A nanobody against the growth inhibitor PemK

The target is the growth inhibitor PemK from Methanolobus halotolerans: MMRHGNTWKKSGSRKNMIAKWEVAVVDYPFTDGSGKKLRPTLVLTDPIQNDVILCQVTTKKPQDNYAVTLTSADMEYGPIKYPSWIRINKIFTLETKFIEFSIGKINQSKQHEVSSVLAKLFKNT

The starting nanobody, numbered sequentially like the target, is: QVQLQESGGGLVQAGGSLRLSCAASGNSIGDNIYGWYRQAPGKEREFVAAILSNGGTYYADSVKGRFTISRDNAKNTVYLQMNSLKPEDTAVYYCASVENYYWGQGTQVTVSS

The two are predicted to dock like this:
């Protein structure tokens, strides 16, 4: 089957079946009562009883040692144009219903790198 | 340090159209993800549309087929073309530079029946 540009269904609906290693945009509630805001994330687990564990993605390089780069070369699908950072230490849990959409998935090489930094985080702390 | 300026809101009759604009400034690096969300009186903010740096687009079910998001990467400007407007589309519309974690002040859209 052939994909024809962006004319195929590109619904912005929530994904109840999000998967590990996807880069997802979530509607995250803030604890300061400011409401909910869209946040880019990397999904670190498949759903566990409708919850996923995620970490933050950002355009700004963090000053800690637990961030890795994310570039177009790191995407299995859903390529991006501008360099970003995956913040491995900025981990949180979220219900899958708050995931607005997935933009793509990181490739196996980047998955291995993220896994290595995760191990470093939990071993050294 | 991204500044977002929304414009193009206003009052329109049901069935009408509006085009919202969101200009990002104060950042030399673009964002892979720009989006729009909205908040009606007494309601939580909800996702409306997003556009990726590669041109991919996403829409909430309530607006797909009626709204079109587009972007001009050279100008760091995002547009939301809103057609076939309904009273239910009445809200303050917010632009977001999602990876920069910045959101604008919003622009009011009011759709009268």
């Amino acid at each position: 089957m052939m994909r024809h540009g962006n004319t195929w269904k590109k619904s912005g609906s929530r994904k109840n079946m999000i998967a590990k290693w996807e880069v997802a945009v979530v509607d995250y509630p803030f604890t300061d009562g400011s409401g909910k805001k869209l946040r880019p994330t990397l999904v670190l687990t498949d759903p566990i009883q409708n919850d996923v564990i995620l970490c933050q993605v950002t355009t700004k390089k963090p000053q800690d040692n637990y961030a890795v780069t994310l570039t177009s070369a790191d995407m299995e699908y859903g390529p991006i144009k501008y360099p970003s950072w995956i913040r491995i230490n900025k981990i949180f849990t979220l219900e899958t219903k708050f995931i607005e959409f997935s933009i793509g998935k990181i490739n196996q090489s980047k998955q291995h790198e993220v896994s290595s930094v995760l191990a470093k985080l939990f071993k050294n702390t | 340090q991204v500044q977002l300026q929304e414009s193009g809101g206003g009052l329109v009759q049901a069935g009408g159209s509006l085009r919202l604009s969101c200009a990002a400034s104060g950042n030399s690096i673009g964002d892979n993800i720009y989006g729009w969300y909205r908040q009606a009186p007494g309601k939580e903010r909800e996702f409306v549309a997003a556009i990726l740096s590669n041109g991919g687009t996403y829409y909430a079910d309530s607006v797909k087929g009626r709204f079109t998001i587009s972007r001009d990467n050279a100008k760091n400007t995002v547009y939301l073309q809103m057609n076939s407007l309904k009273p239910e589309d009445t809200a303050v519309y917010y632009c977001a530079s999602v990876e920069n974690y910045y959101w604008g002040q919003g622009t009011q859209v009011t759709v009268s029946s």

All structures and effects here are computed rather than measured, with each outcome resting on a score for the predicted interface.

The first variant combines N54D, Y58R and Y101S and ranks higher than the starting design. Like the tyrosine before it, Arg58 in CDR2 lies against target Phe101 and hydrogen-bonds to the backbone of Ser102, but it also bonds to that of Ile103. Asp54 trades a backbone hydrogen bond to target Pro79 for packing. In CDR3, Ser101 gives up the tyrosine's contacts with target Arg39, Pro40 and Val57 and bonds to the Leu38 backbone. The pose shifts, and no single change can take the credit. This variant becomes the parent, the design on which further changes are made.

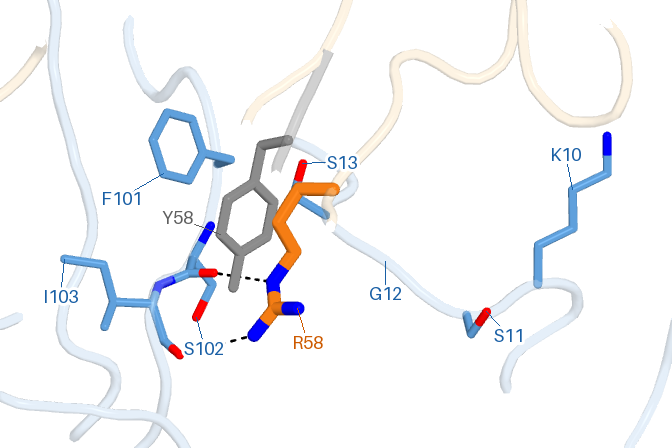
Y58R, with the old side chain in gray, the new in orange, and target residues including Phe101, Ser102 and Ile103 in blue. These views use one predicted model apiece and draw its polar contacts as dashes; the text follows the consensus of the predictions, so the two can differ.

Together, L52V, D54N, R58A and A96Y are predicted to impair binding severely. Ala58 still touches target Phe101 but cannot make arginine's hydrogen bonds, and the shorter Val52 loses target Pro79. Tyr96 gains contacts with target Lys37 and Leu38 in a shifted pose, while binder Ser101 loses its bond there. The losses apparently outweigh the gains.

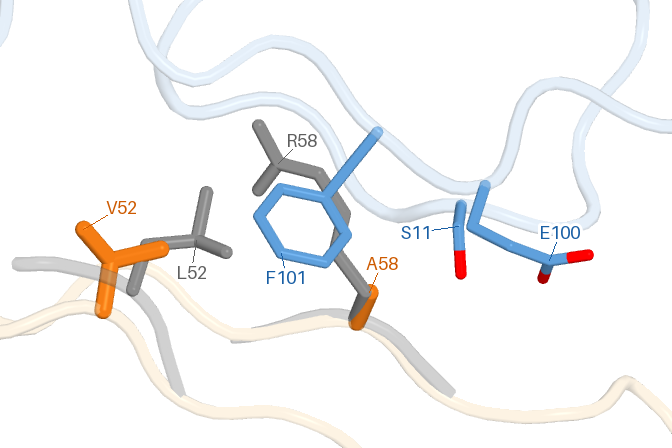
R58A and L52V near target Glu100 and Phe101, with the parent laid onto the new pose.

The pair I33V and R58M is far inferior by the score. Val33 keeps the isoleucine's partners, target Phe101 and Ile103. Met58 also stays against Phe101, but both hydrogen bonds to the target backbone disappear and the pose moves. A long side chain without hydrogen-bond donors seems a poor substitute for arginine.

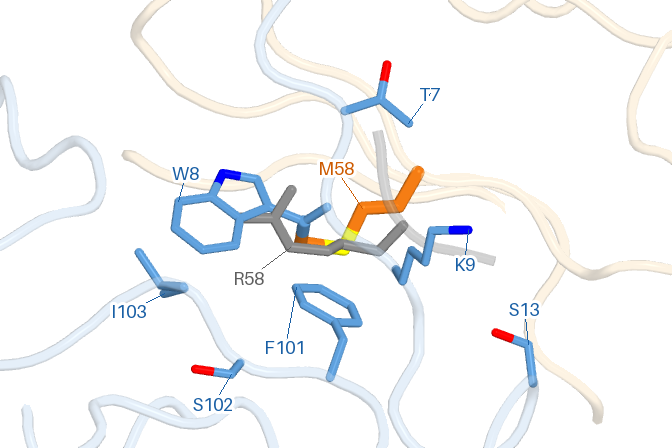
R58M beside target Phe101, Ser102 and Ile103.

With G30M, D54N and S101T, the design ranks far lower. In the parent, Gly30 grazes target Lys81, Asp54 rests on target Pro79, and Ser101 bonds to the backbone of target Leu38. The variant cannot be placed reliably on PemK, so its contacts offer no explanation.

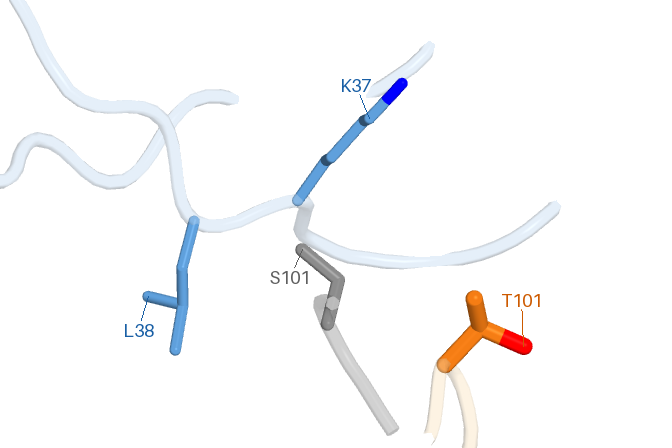
S101T near target Lys37 and Leu38, with the variant laid onto the parent's pose.

The combination of D31E, D54S and S101L is predicted to be very harmful. Leucine lacks the hydroxyl that serine offers target Leu38, and the other changes alter residues lying against target Lys81 and Pro79. The new pose is too uncertain to show which matters.

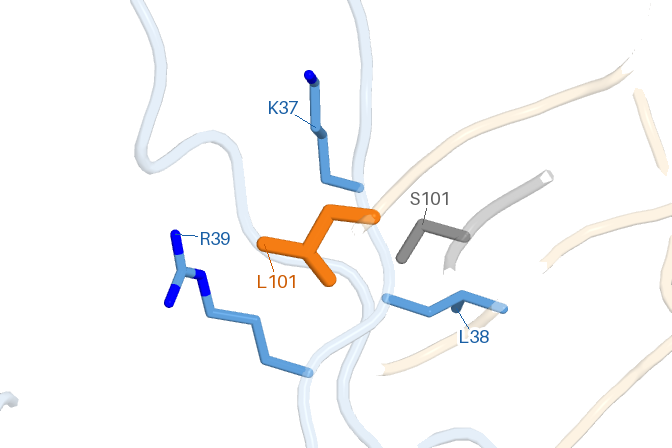
S101L beside target Lys37, Leu38 and Arg39.

A variant carrying L52I, A96K and S101T ranks far below the parent. No dependable pose emerges. Branching near the backbone might disturb the fit of binder residue 52 on target Pro79 and Phe101, or of binder residue 101 at target Leu38, and Lys96 adds positive charge near a basic stretch of PemK. These remain conjectures.

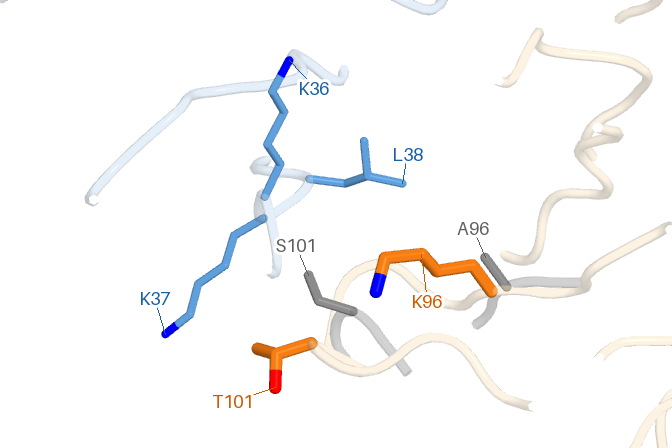
S101T and A96K near target Lys36, Lys37 and Leu38.

Introducing S53W and S101N is predicted to improve binding. Where Ser53 meets only target Lys81, Trp53 spreads across Pro79, Ile80, Lys81 and Ile103; its broad ring plausibly suits their nonpolar surfaces, including the lysine's hydrocarbon stem. Asn101 preserves the bond to the target Leu38 backbone and adds packing against Lys37 and Leu38. The backbone of binder Asp31 also gains a bond to target Tyr82. Either change may contribute, and both are carried forward.

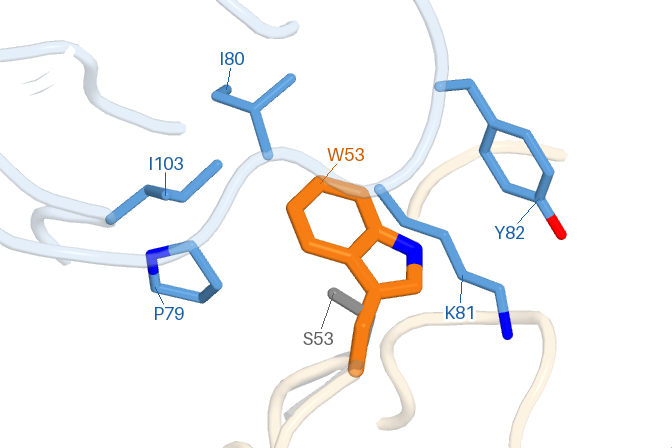
S53W with target Pro79, Ile80, Lys81, Tyr82 and Ile103.

The set G30E, G55A, G56S and E99L is superior by the score. Glu99 only brushes target Tyr82, whereas Leu99 settles against target Pro40, a nonpolar pairing that may explain the gain, although it is not tested alone. Glu30 keeps the glycine's backbone bond to target Lys81, Ala55 has no stable contact, and Ser56 just reaches target Pro79. Binder Leu52 also moves from target Phe101 to Ile103. All four changes enter the parent.

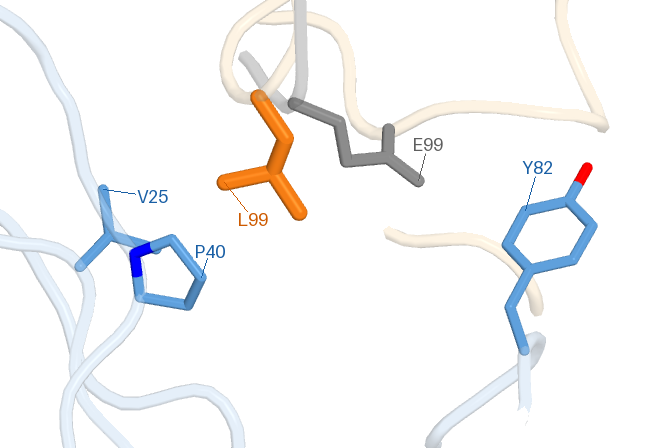
E99L with target Val25, Pro40 and Tyr82.

R58F with N101E is predicted to impair binding greatly. The variant has no trustworthy pose, leaving only chemical inference. Phenylalanine cannot donate arginine's hydrogen bonds to target Ser102 and Ile103, and glutamate lacks the amide donor that Asn101 probably presents to the backbone of target Leu38.

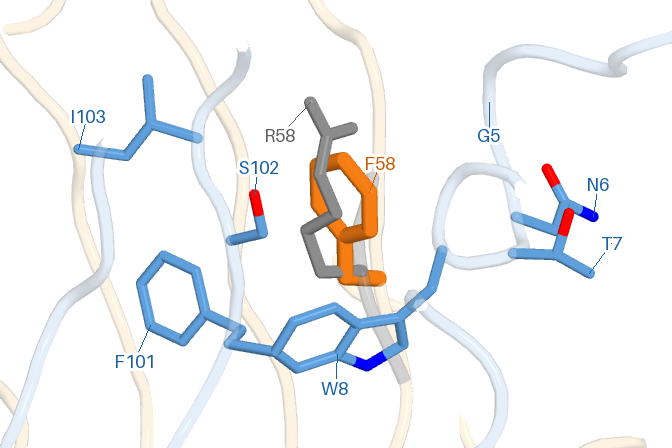
R58F beside target Phe101, Ser102 and Ile103.

When W53E and D54M are made together, the design ranks much lower. Glu53 merely skims target Pro79, Ile80 and Lys81, which the tryptophan covers, and Met54 hardly meets Pro79. Binder Glu30 and Leu52 also lose their contacts with this loop. A salt bridge from binder Glu44 to target Lys36 appears but evidently does not compensate.

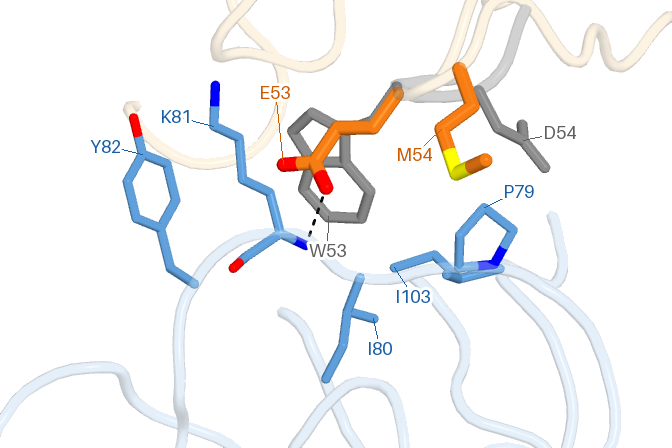
W53E and D54M at the target loop from Pro79 to Tyr82.

The variant with I29V, W53T and N101S is inferior by the score. Thr53 retains only target Lys81 of the tryptophan's partners, and Ser101 keeps the bond to target Leu38 without the asparagine's packing. Binder residue 29 makes no lasting contact in either form, so reduced packing at the other two sites is the likelier cause.

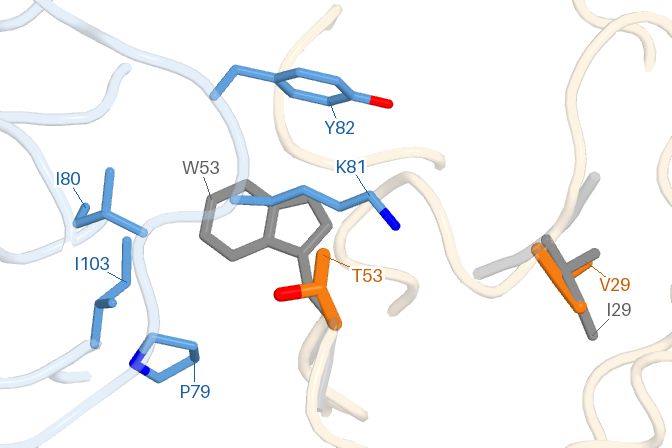
W53T and I29V, shown with target Pro79, Ile80 and Lys81.

Combining I33L, A50W and W53D is predicted to be highly harmful. Asp53 forms a salt bridge with target Lys81 but leaves Pro79 and Ile80, and Leu33 loses target Ile103. Trp50 reaches beyond the alanine's partner, target Phe101, to Lys36, Leu38 and Glu100. The nanobody adopts a different pose, so these added contacts may reflect displacement by a bulky ring more than a better fit.

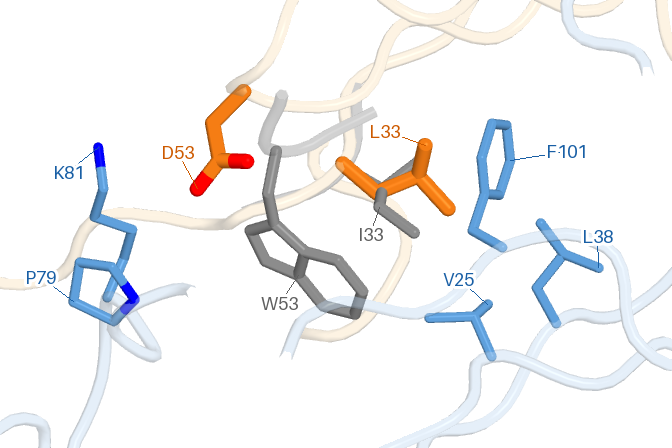
W53D and I33L with target Pro79, Lys81 and Phe101, the parent laid onto the new pose.

The changes E30K, W53T, N100H and N101S give a far lower ranking. Lys30 loses the backbone bond to target Lys81 and brings a like charge toward it. Thr53 bonds to the backbone of target Pro79 but covers less of the loop, and Ser101 gives up target Lys37. In the shifted pose, His100 gains contact with target Tyr82 while binder Asp31 loses its bond to that residue. A poorer fit around the loop may be responsible.

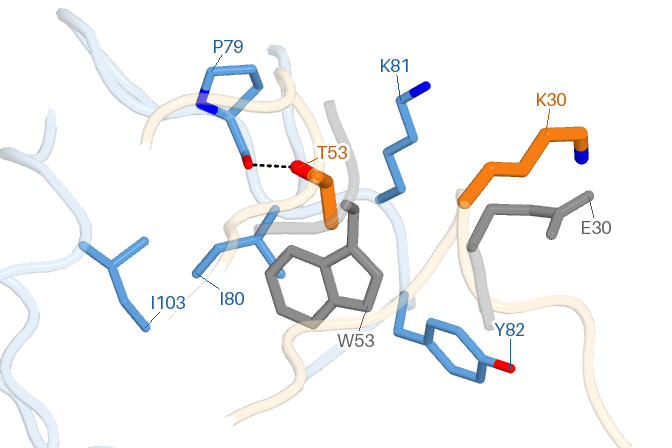
W53T and E30K near target Pro79, Lys81 and Tyr82.

Pairing W53F with N101K is predicted to impair binding. Phe53 is still aromatic, but it sits on target Lys81 and Tyr82 and leaves Pro79 and Ile80. Lys101 touches target Lys37, loses the bond to Leu38 and places its positive charge near Arg39. Either the smaller ring or the lysine could account for the decline.

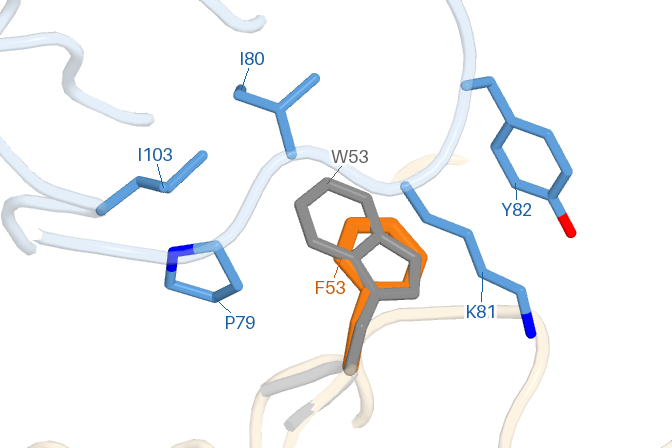
W53F beside target Pro79, Ile80, Lys81 and Tyr82.

By the score, the variant bearing D31Y, A50I and W53E is much inferior. Tyr31 forfeits the salt bridge to target Lys81 and the backbone bond to Tyr82. Ile50 stays on target Phe101, but the pose shifts and binder Ile33 loses that ring. Here Glu53 both lies along the target loop and hydrogen-bonds to its backbone, so the cost may come from the other changes or from partly burying a carboxylate.

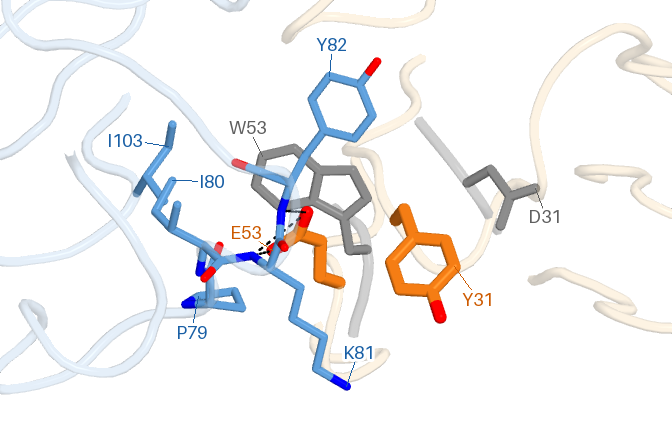
W53E and D31Y at the target loop from Pro79 to Tyr82.

With A50P and V98L, the nanobody ranks lower. Both positions keep their partners, Pro50 on target Phe101 and Leu98 on target Leu38 and Phe101. Nearby, however, binder Leu99 leaves target Pro40, and binder Asn101 and Trp103 no longer pack against target Leu38. The changes may be unsettling their neighbors.

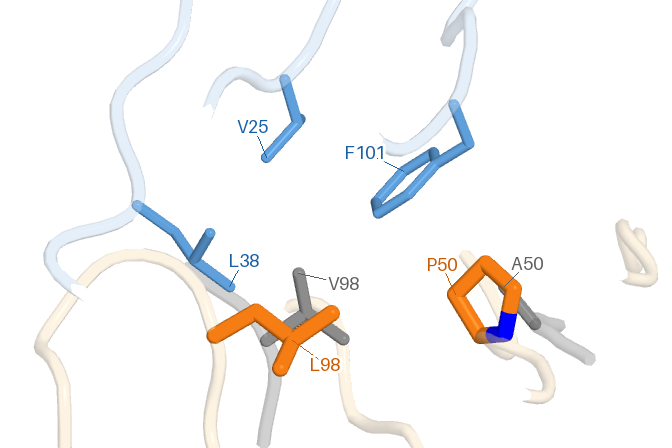
V98L and A50P with target Val25, Leu38 and Phe101.

Together, E30S, W53I, A55G and N101Y are predicted to be strongly harmful. Ile53 touches the same residues as tryptophan, and binder position 55 remains out of steady contact. Ser30 loses the bond to target Lys81, and binder Asp31 its bond to target Tyr82. Tyr101 packs along target Lys36 to Leu38 but bonds to the backbone of Lys36 instead of Leu38. The altered hydrogen bonds may matter, as may isoleucine's smaller surface.

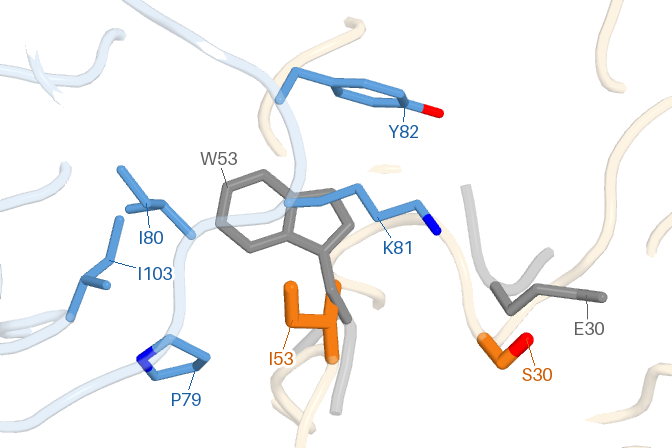
W53I and E30S near target Pro79, Ile80 and Lys81.

The best design is therefore the eighth variant, which differs from the start by G30E, S53W, N54D, G55A, G56S, Y58R, E99L and Y101N. It ranks far higher than the starting nanobody, and its interface is predicted with confidence.

Its sequence is: QVQLQESGGGLVQAGGSLRLSCAASGNSIEDNIYGWYRQAPGKEREFVAAILWDASTRYADSVKGRFTISRDNAKNTVYLQMNSLKPEDTAVYYCASVLNNYWGQGTQVTVSS

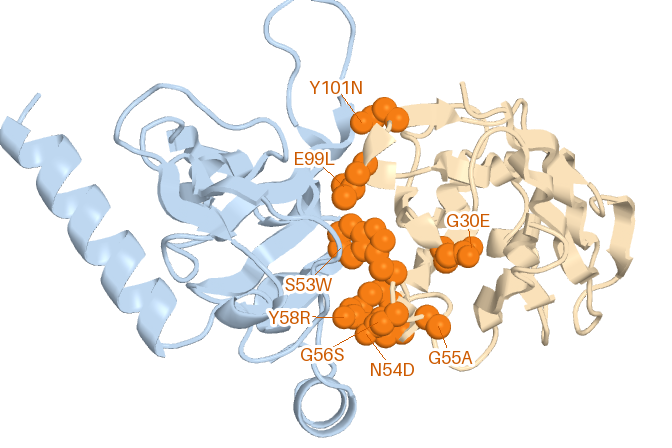
The final complex, with the target in pale blue, the binder in pale orange and side chains that differ from the start as orange spheres.

The predictions favor a binder that covers PemK's nonpolar patches and hydrogen-bonds to the backbone beside them, although each preference is inferred from grouped changes. Tryptophan suits binder position 53, spanning target Pro79 to Lys81, supported by Leu52 and Asp54 and by the salt bridge from Asp31 to target Lys81. Position 58 favors arginine, which lies on target Phe101 while bonding to Ser102 and Ile103. Binder position 101 favors a compact polar residue such as asparagine that bonds to target Leu38. Between these anchors, modest nonpolar side chains fit: binder Ile33, Ala50 and Val98 around target Phe101, and binder Leu99 on target Pro40.

The predictions disfavor smaller or acidic residues at binder position 53, side chains without hydrogen-bond donors at 58, charged or bulky residues at 101, and added bulk at 50, 96 or 98. New contacts elsewhere are not expected to make up for disturbing these anchors.